# Antibody Fv designs against a Rhodococcus lasso peptide biosynthesis PqqD family chaperone

Target sequence: MNLRNSVSMTRTDYGAVLLDQKNGSYFQVNEIGADMITALLDTNDPDRAVRALHDRYDAPLDDLRTDLLSYLQQLAQSGLIDDDLR

Starting Fv, with heavy chain (HC) and light chain (LC) each numbered sequentially: VH: QVQLVQSGAEVKKPGASVKVSCKASGYTSINDEINWVRQAPGQGLEWMGWIHPYSGKTNYAQKVQGRVTMTADTSTSTAYMDLRSLRSDDTAVYYCARDDNSGLFSVFRGLDVWGQGTTVTVSS VL: DIVMTQTPLSLSVTPGQPASISCKSSQSLVYINNINFLYWYLQKPGQPPQLLIYEASNRASGVPDRFSGSGSGTDFTLKISRVEAEDVGIYYCMQYLKRLGTFGQGTKVEIK

The two are predicted to dock like this:
Amino acid sequence: MNLRNSVSMTRTDYGAVLLDQKNGSYFQVNEIGADMITALLDTNDPDRAVRALHDRYDAPLDDLRTDLLSYLQQLAQSGLIDDDLR
Amino acid sequence: QVQLVQSGAEVKKPGASVKVSCKASGYTSINDEINWVRQAPGQGLEWMGWIHPYSGKTNYAQKVQGRVTMTADTSTSTAYMDLRSLRSDDTAVYYCARDDNSGLFSVFRGLDVWGQGTTVTVSS
Amino acid sequence: DIVMTQTPLSLSVTPGQPASISCKSSQSLVYINNINFLYWYLQKPGQPPQLLIYEASNRASGVPDRFSGSGSGTDFTLKISRVEAEDVGIYYCMQYLKRLGTFGQGTKVEIK
């Protein structure tokens, strides 16, 4: 999973901002959403991303997986990623 | 469904502290935040702050900064609000409320679930 | 602090008639992607507040379509197209810009 070439992410004090330079859209995400996106981008594997997030948040693995898969779906629906996961 | 159940009423003297609990039941997201809002008798709502339980991050209203500490115990799904150096004008009903933060692109959908309220009376 | 000012502070309405409540902020509530961080709540007698409108104009789940929110920037309006007996209570606007909340003073709505 990669952000599309036109999309950049910038971390902020309140989370992150995703900018789609193709259409000028901004997408604000909270701090945990930003961490989940980063983990998905770094690992390119939802299972590995969940384990990385577990080390940080000490949250139940099933809850992390549920939220992370939901975020992956929302990124895909918004046209922000190349959908390499099937 | 998510429900928030708060601890019972408290009577305190000026200078004391109070700790109100807020237990969540039902489904919650690790992104959800717990806000605290109080309402003095016959007065409007006053926002006090929020806590994000899984990270421990907080943000407090300036009026209560320095006197309030918000904490959470994720193993029991319980948030706490501790208000110190109580004054008579701290007499109020204290509410906890959930910010449903499950959407990736919405950082605040409003306070959609509220606890029943905890009455704190500060009198000498 | 962002100051939220509601007008009127009290309304007395004949059942079935419309009601309108104004909320003005001391600074713009518009943020990224034209999102207005403005929220409306109703507190019925003896109950905790309940969310009516989020992001200025979106109805929360279960809120009847007779409630509508509008406005942008600093000027916002809540409208009730036909007031019913169950709508009595105190209405609050709330801003949440920069993750710091502020409520308006409240508008009491009662039936004549």
């Amino acid at each position: 999973m990669n952000l599309r070439n036109s999309v950049s992410m910038t971390r902020t004090d309140y989370g992150a901002v995703l900018l789609d330079q193709k259409n000028g859209s901004y997408f604000q995400v909270n701090e945990i959403g930003a961490d989940m996106i980063t983990a998905l981008l770094d690992t390119n594997d939802p299972d590995r991303a969940v384990r990385a997030l577990h080390d940080r948040y000490d949250a139940p693995l099933d809850d992390l997986r549920t939220d992370l898969l939901s975020y992956l779906q929302q990124l895909a629906q918004s046209g922000l990623i190349d959908d390499d996961l099937r | 469904q998510v429900q928030l159940v708060q601890s019972g009423a408290e009577v305190k003297k000026p200078g004391a502290s109070v700790k109100v609990s807020c237990k969540a039941s039902g489904y919650t997201s690790i992104n959800d935040e717990i806000n605290w809002v109080r309402q003095a008798p016959g007065q409007g709502l006053e926002w006090m702050g929020w806590i994000h339980p899984y990270s421990g991050k907080t943000n407090y209203a300036q009026k209560v900064q320095g006197r309030v500490t918000m904490t959470a115990d994720t193993s029991t799904s319980t948030a706490y609000m501790d208000l110190r150096s109580l004054r008579s004008d701290d007499t109020a009903v204290y509410y906890c409320a959930r910010d449903d933060n499950s959407g990736l692109f919405s950082v605040f959908r409003g306070l959609d679930v509220w606890g029943q309220g905890t009455t704190v009376t500060v009198s000498s | 602090d962002i100051v939220m000012t509601q007008t009127p502070l009290s309304l007395s309405v004949t059942p079935g008639q419309p009601a309108s409540i104004s909320c003005k902020s001391s600074q713009s509530l518009v943020y990224i992607n034209n999102i207005n961080f403005l929220y409306w709540y109703l507190q019925k007698p003896g109950q905790p507040p309940q969310l009516l409108i989020y992001e200025a104009s979106n109805r929360a789940s279960g809120v009847p379509d007779r409630f509508s929110g509008s406005g942008s920037g600093t000027d916002f309006t809540l409208k009730i197209s036909r007031v019913e007996a169950e709508d009595v209570g105190i209405y609050y606007c709330m801003q949440y810009l920069k993750r710091l909340g502020t409520f308006g003073q409240g508008t009491k709505v009662e039936i004549k």

All structures and binding effects described here come from computational prediction rather than measurement.

## Design 1: HC 104

The replacement is L to V at HC position 104, in CDR-H3. The leucine contacts target V29, I37, Y71, Q74 and L75, and its backbone hydrogen-bonds to Q74. Predicted affinity decreases, and the starting Fv remains the current lead. The variant cannot be placed reliably on the target, so the cause is uncertain.

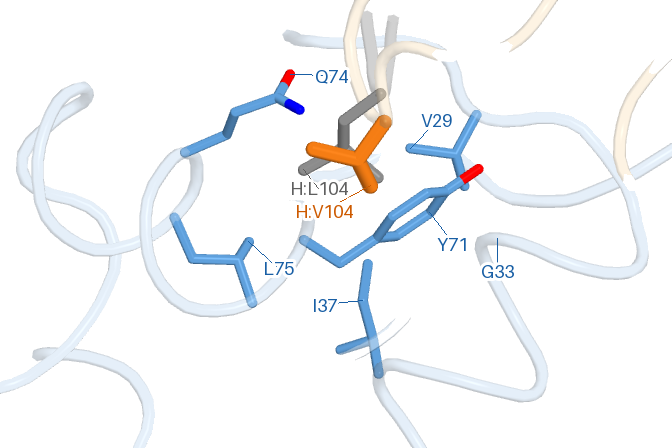
L to V at HC 104 near target V29, Y71 and L75, with the old side chain gray, the new one orange and target residues blue. Each close-up shows one of several predicted models, with close polar atoms joined by dashes; the text counts only contacts that most of the models share.

## Design 2: HC 30

In CDR-H1, I changes to R at HC position 30. The isoleucine lies against target I32, M36, A59, D63, L64 and D67. The design ranks better and becomes the current lead. Arginine forms salt bridges with target D63 and D67, and this charge pairing probably outweighs the hydrophobic contact given up. HC Y54 and T74 also gain hydrogen bonds to target D58, while HC Y27 and S29 lose theirs to target D67.

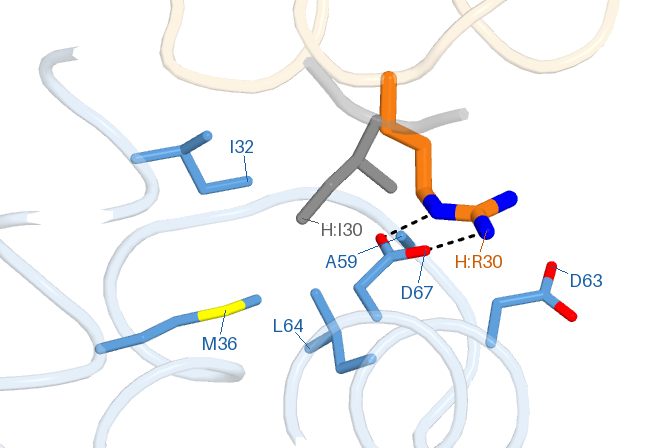
I to R at HC 30, with target I32, D63 and D67.

## Design 3: HC 57

K becomes R at HC position 57, in CDR-H2, where the lysine forms a salt bridge with target E31. The replacement is predicted to be neutral and is not kept. Arginine retains that bridge, adds another to target D35 and hydrogen-bonds to target Y57. It also approaches the positively charged target R56, which may cancel the benefit.

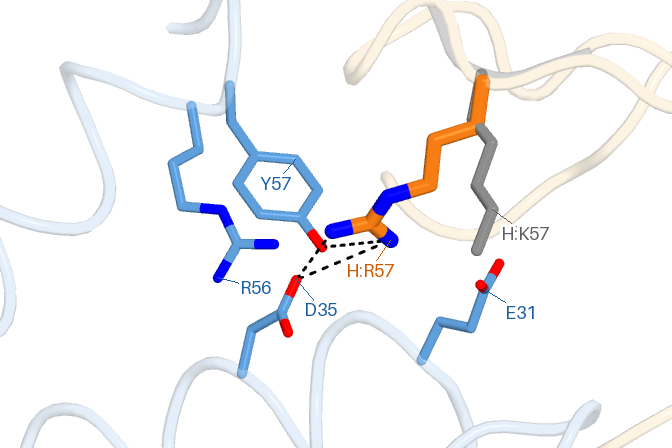
K to R at HC 57, with target E31, D35, R56 and Y57.

## Design 4: HC 31, HC 57 and LC 32

This design combines N to G at HC position 31, K to R at HC position 57 and I to L at LC position 32. The original residues contact target I32, E31, and V17 and Y26, respectively. The modelled interaction gets stronger, and all three replacements enter the current lead.

HC G31 only grazes target I32, LC L32 keeps the same partners, and HC R57 repeats its contacts from design 3. Since the arginine alone is neutral, the gain probably involves one or both of the other replacements, although their contacts do not explain it.

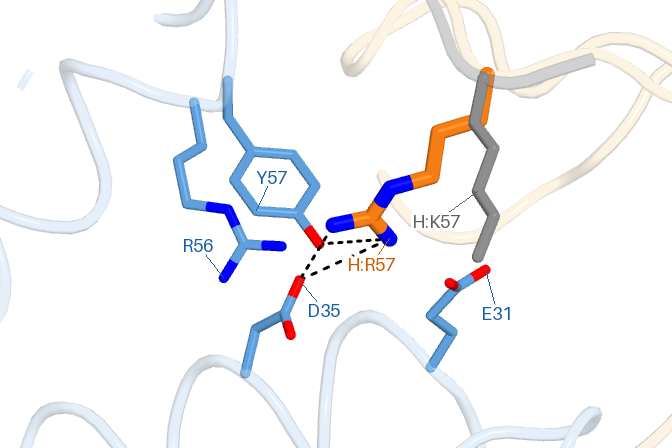
K to R at HC 57 in the combined design, with target E31, D35, R56 and Y57.

## Design 5: HC 52

H is changed to N at HC position 52, a CDR-H2 residue resting against target Y57. The result is a large predicted gain, and this becomes the current lead. Asparagine itself makes little contact, but HC S29 gains a hydrogen bond to target Y71. HC R30 now reaches target A59 and trades its D63 salt bridge for a hydrogen bond to that residue's backbone. The smaller side chain may let the neighboring loops settle more favorably.

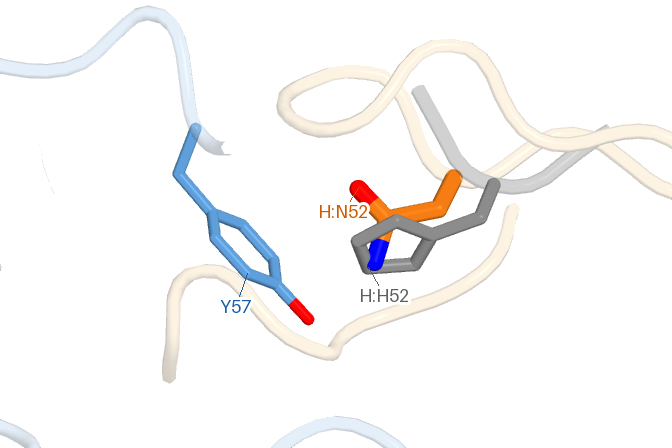
H to N at HC 52, beside target Y57.

## Design 6: HC 55, 101 and 107

The HC replacements are S to Y at position 55, N to W at position 101 and V to R at position 107. The serine touches target Y57, the asparagine hydrogen-bonds to target N30 and Y71, and the valine contacts target Y14 and Q28. Predicted affinity decreases sharply, so the set is discarded.

The binder shifts. HC Y55 reaches a hydrophobic patch around target I32, M36 and L64, but HC W101 loses the bond to target Y71, and HC R107 exchanges its packing for a hydrogen bond to target Y26. The combined bulk may not fit the previous pose.

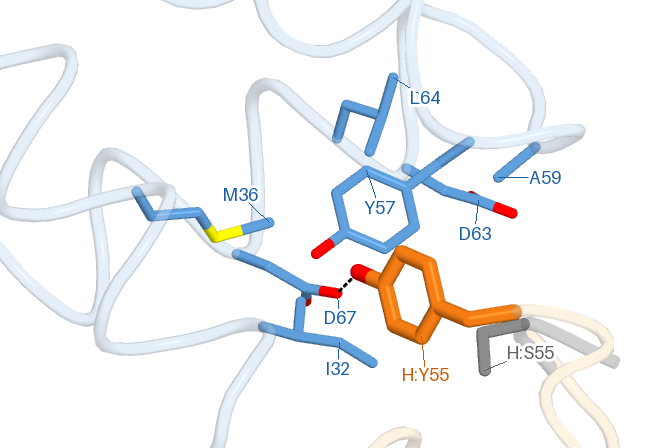
S to Y at HC 55, with target I32, M36, Y57 and L64 and the old binder superimposed on the new pose.

## Design 7: HC 104, LC 34 and LC 37

L to V at HC position 104 returns, alongside N to D at LC position 34 and F to V at LC position 37. The leucine contacts target V29, G33, Y71, Q74 and L75, the asparagine has no stable partner, and the phenylalanine meets target Y14. Predicted affinity is essentially unchanged, and the current lead stays.

HC V104 keeps the backbone hydrogen bonds to target N30 and Q74 and most of the packing. LC D34 has no steady contact, and LC V37 largely withdraws from target Y14, which HC F108 now touches. Given design 1, tolerance of valine at HC 104 appears to depend on the surrounding sequence.

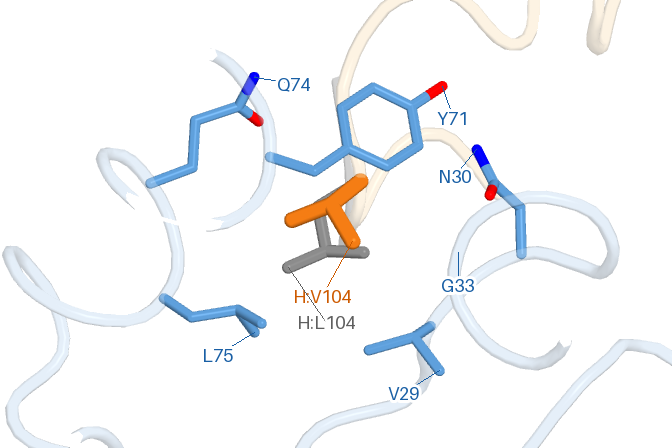
L to V at HC 104, with target V29, N30, Y71, Q74 and L75.

## Design 8: HC 105

F is replaced by G at HC position 105, removing a CDR-H3 ring that sits against target F27, V29, Q74, S78 and L80. The design ranks far worse and is dropped. The pose shifts, and glycine makes only a backbone hydrogen bond to target Q28. Leaving this largely hydrophobic surface uncovered, perhaps with a more flexible loop, is the likely cost.

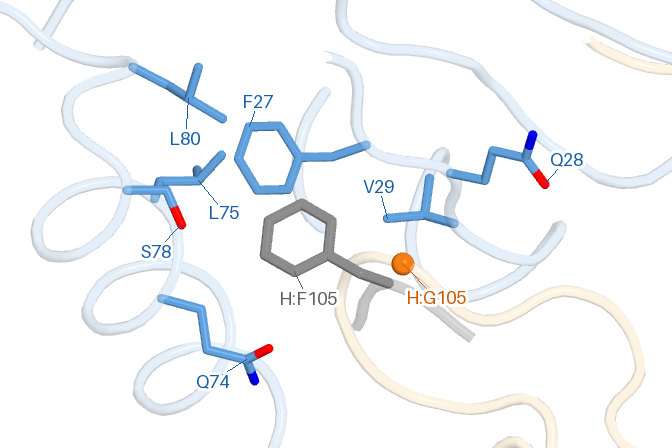
F to G at HC 105, with target F27, V29, S78 and L80.

## Design 9: HC 30

R changes to Y at HC position 30. The arginine contacts target A59, D63 and L64 and forms a salt bridge with D67. The replacement is predicted to be strongly deleterious and is not adopted. Tyrosine covers target I32, M36, A59 and L64 and hydrogen-bonds to D67, but cannot pair with its charge. As in design 2, a positive charge seems to matter more here than hydrophobic coverage.

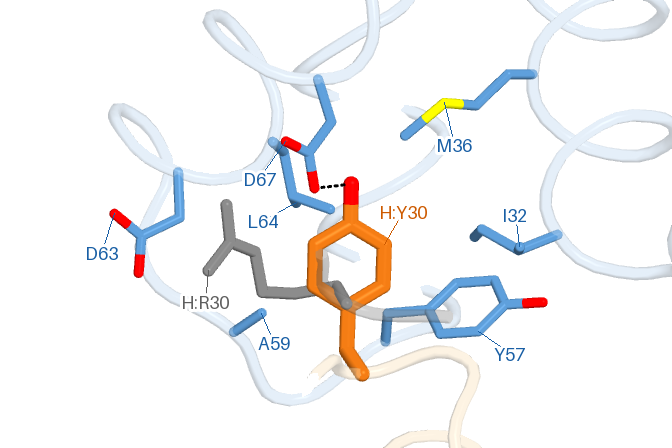
R to Y at HC 30, with target I32, M36, D63 and D67.

## Design 10: HC 102

The replacement is S to Q at HC position 102, whose backbone hydrogen-bonds to target Q74. The modelled interaction gets much weaker, and serine is retained. Glutamine loses that bond and only brushes target N30, while HC R30 loses its backbone bond to target D67. A longer side chain may disturb how CDR-H3 sits on the target.

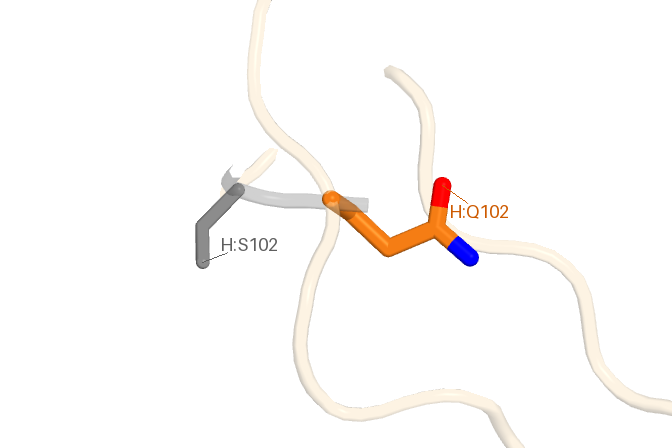
S to Q at HC 102, with the old binder superimposed on the new pose and no target residue near enough to draw.

## Design 11: HC 102, HC 106 and LC 99

This design carries S to N at HC position 102, S to P at HC position 106 and R to Y at LC position 99. The serine backbones hydrogen-bond to target Q74 and N30, respectively, while the arginine contacts target Y14 and forms a salt bridge with E31. A large predicted loss follows, leaving the current lead in place. No dependable binding pose emerges. Proline constrains the backbone and tyrosine removes a charge, but neither can be singled out as the cause.

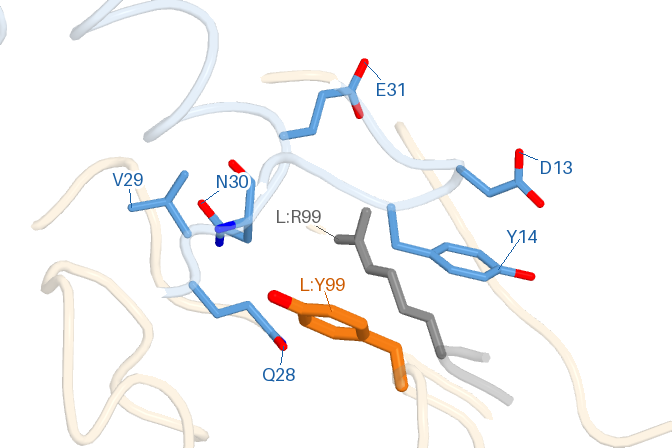
R to Y at LC 99, with target D13, Y14, N30 and E31.

## Design 12: HC 31, HC 57 and LC 33

The replacements are G to A at HC position 31, R to K at HC position 57 and N to G at LC position 33. The glycine grazes target I32, the arginine pairs with target E31 and D35, and the asparagine hydrogen-bonds to the target Y26 backbone. The design ranks much worse, and nothing is carried forward.

HC A31 makes little contact, HC K57 keeps only the bridge to target E31, and LC G33 loses its hold on target Y26. Lysine and arginine are comparable in design 3, which tentatively points to the other two replacements.

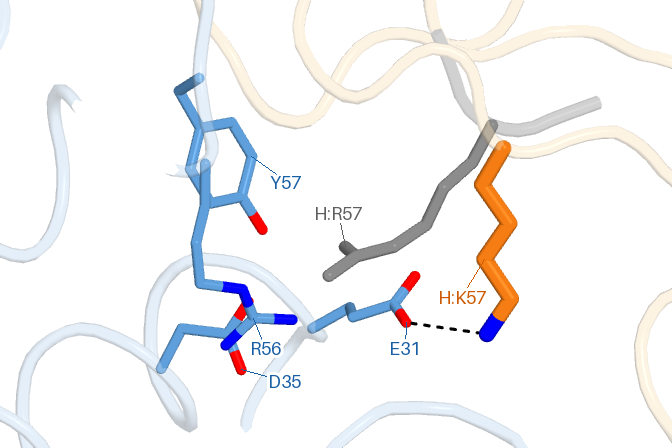
R to K at HC 57, with target E31, D35, R56 and Y57.

## Design 13: HC 30, LC 97 and LC 99

R to T at HC position 30 accompanies L to W at LC position 97 and R to G at LC position 99. The arginines form salt bridges with target D67 and E31, respectively, and the leucine lightly touches target Y14. Predicted affinity decreases substantially, so the current lead is unchanged. HC T30 still hydrogen-bonds to target D67, but neither new LC residue makes a stable contact. Losing both charge pairs is a plausible cause, though the individual effects are unresolved.

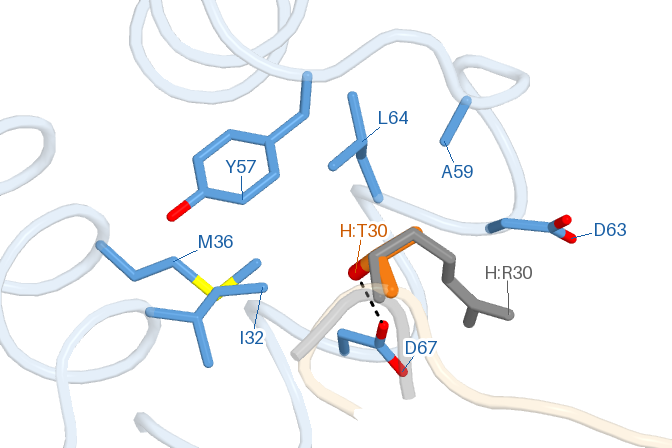
R to T at HC 30, with target D63, L64 and D67.

## Design 14: HC 57, HC 102 and LC 31

Here R changes to S at HC position 57, S to F at HC position 102 and Y to N at LC position 31. The arginine pairs with target E31 and D35, the serine backbone bonds to target Q74, and the tyrosine rests on target Y14 and Q28. The combination is predicted to be highly deleterious and is set aside. HC S57 forms no salt bridges, HC F102 has no steady partner, and LC N31 only hydrogen-bonds to target Q28. Any of these changes could contribute.

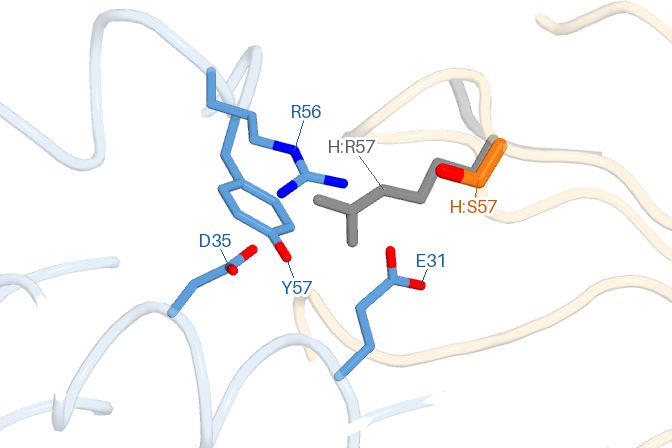
R to S at HC 57, with target E31, D35 and R56.

## Design 15: LC 31

Y to N at LC position 31 is now made alone, removing the CDR-L1 ring that contacts target Y14 and Q28. The modelled interaction gets far weaker, and tyrosine stays. Asparagine hydrogen-bonds to target Q28, which apparently cannot substitute for the aromatic packing, and LC K98 loses its backbone bond to target Y14. This replacement could by itself account for the result of design 14.

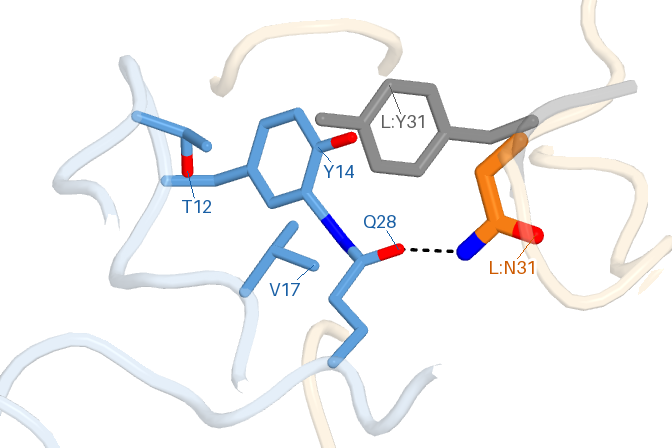
Y to N at LC 31, with target T12, Y14, V17 and Q28.

## Design 16: HC 55, HC 101 and LC 98

The replacements are S to N at HC position 55, N to D at HC position 101 and K to T at LC position 98. The serine touches target Y57, the asparagine hydrogen-bonds to target N30 and Y71, and the lysine contacts target Y14 and bonds to it through the backbone. There is a large predicted loss, and the set is not kept.

HC N55 still touches target Y57 and LC T98 keeps its backbone bond, whereas HC D101 loses all steady contact. Added negative charge may suit this acidic target poorly, although the aspartate is not tested alone.

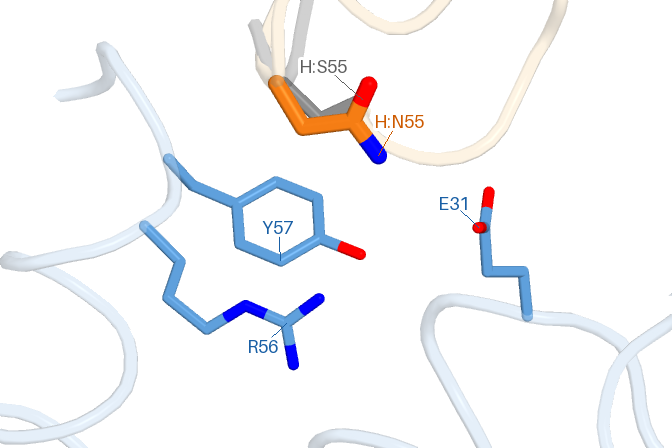
S to N at HC 55, with target E31, R56 and Y57.

## The best design and what the target favors

Design 5 is the best overall and ranks far better than the starting Fv, with a confidently predicted interface. It carries I to R at HC 30, N to G at HC 31, H to N at HC 52, K to R at HC 57 and I to L at LC 32.

Final sequence: VH: QVQLVQSGAEVKKPGASVKVSCKASGYTSRGDEINWVRQAPGQGLEWMGWINPYSGRTNYAQKVQGRVTMTADTSTSTAYMDLRSLRSDDTAVYYCARDDNSGLFSVFRGLDVWGQGTTVTVSS VL: DIVMTQTPLSLSVTPGQPASISCKSSQSLVYLNNINFLYWYLQKPGQPPQLLIYEASNRASGVPDRFSGSGSGTDFTLKISRVEAEDVGIYYCMQYLKRLGTFGQGTKVEIK

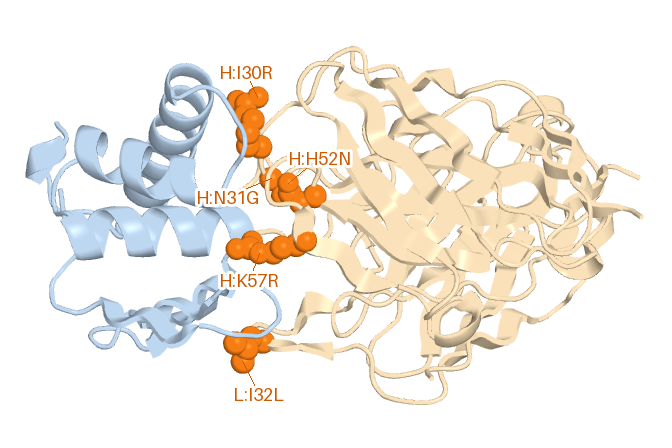
The final complex, with the target pale blue, the binder pale orange and side chains that differ from the start as orange spheres.

The predictions favor a hydrophobic CDR-H3 tip, with HC F105 covering target F27, V29 and L80 and HC L104 against target Y71 and L75. Valine at HC 104 is tolerated in only one of two settings. The small polar HC N101, S102 and S106 supply backbone hydrogen bonds to target N30, Y71 and Q74. On the LC, an aromatic ring at position 31 is preferred against target Y14 and Q28.

Positive charges appear to suit the target's acidic residues: arginine at HC 30 for D67, arginine or lysine at HC 57 for E31 and, on evidence from combined replacements only, arginine at LC 99 for E31. Asparagine is strongly favored over histidine at HC 52, despite making little contact.

The predictions argue against removing the rings at HC 105 or LC 31, enlarging HC 102, or giving up the charge at HC 30, even in exchange for more hydrophobic contact.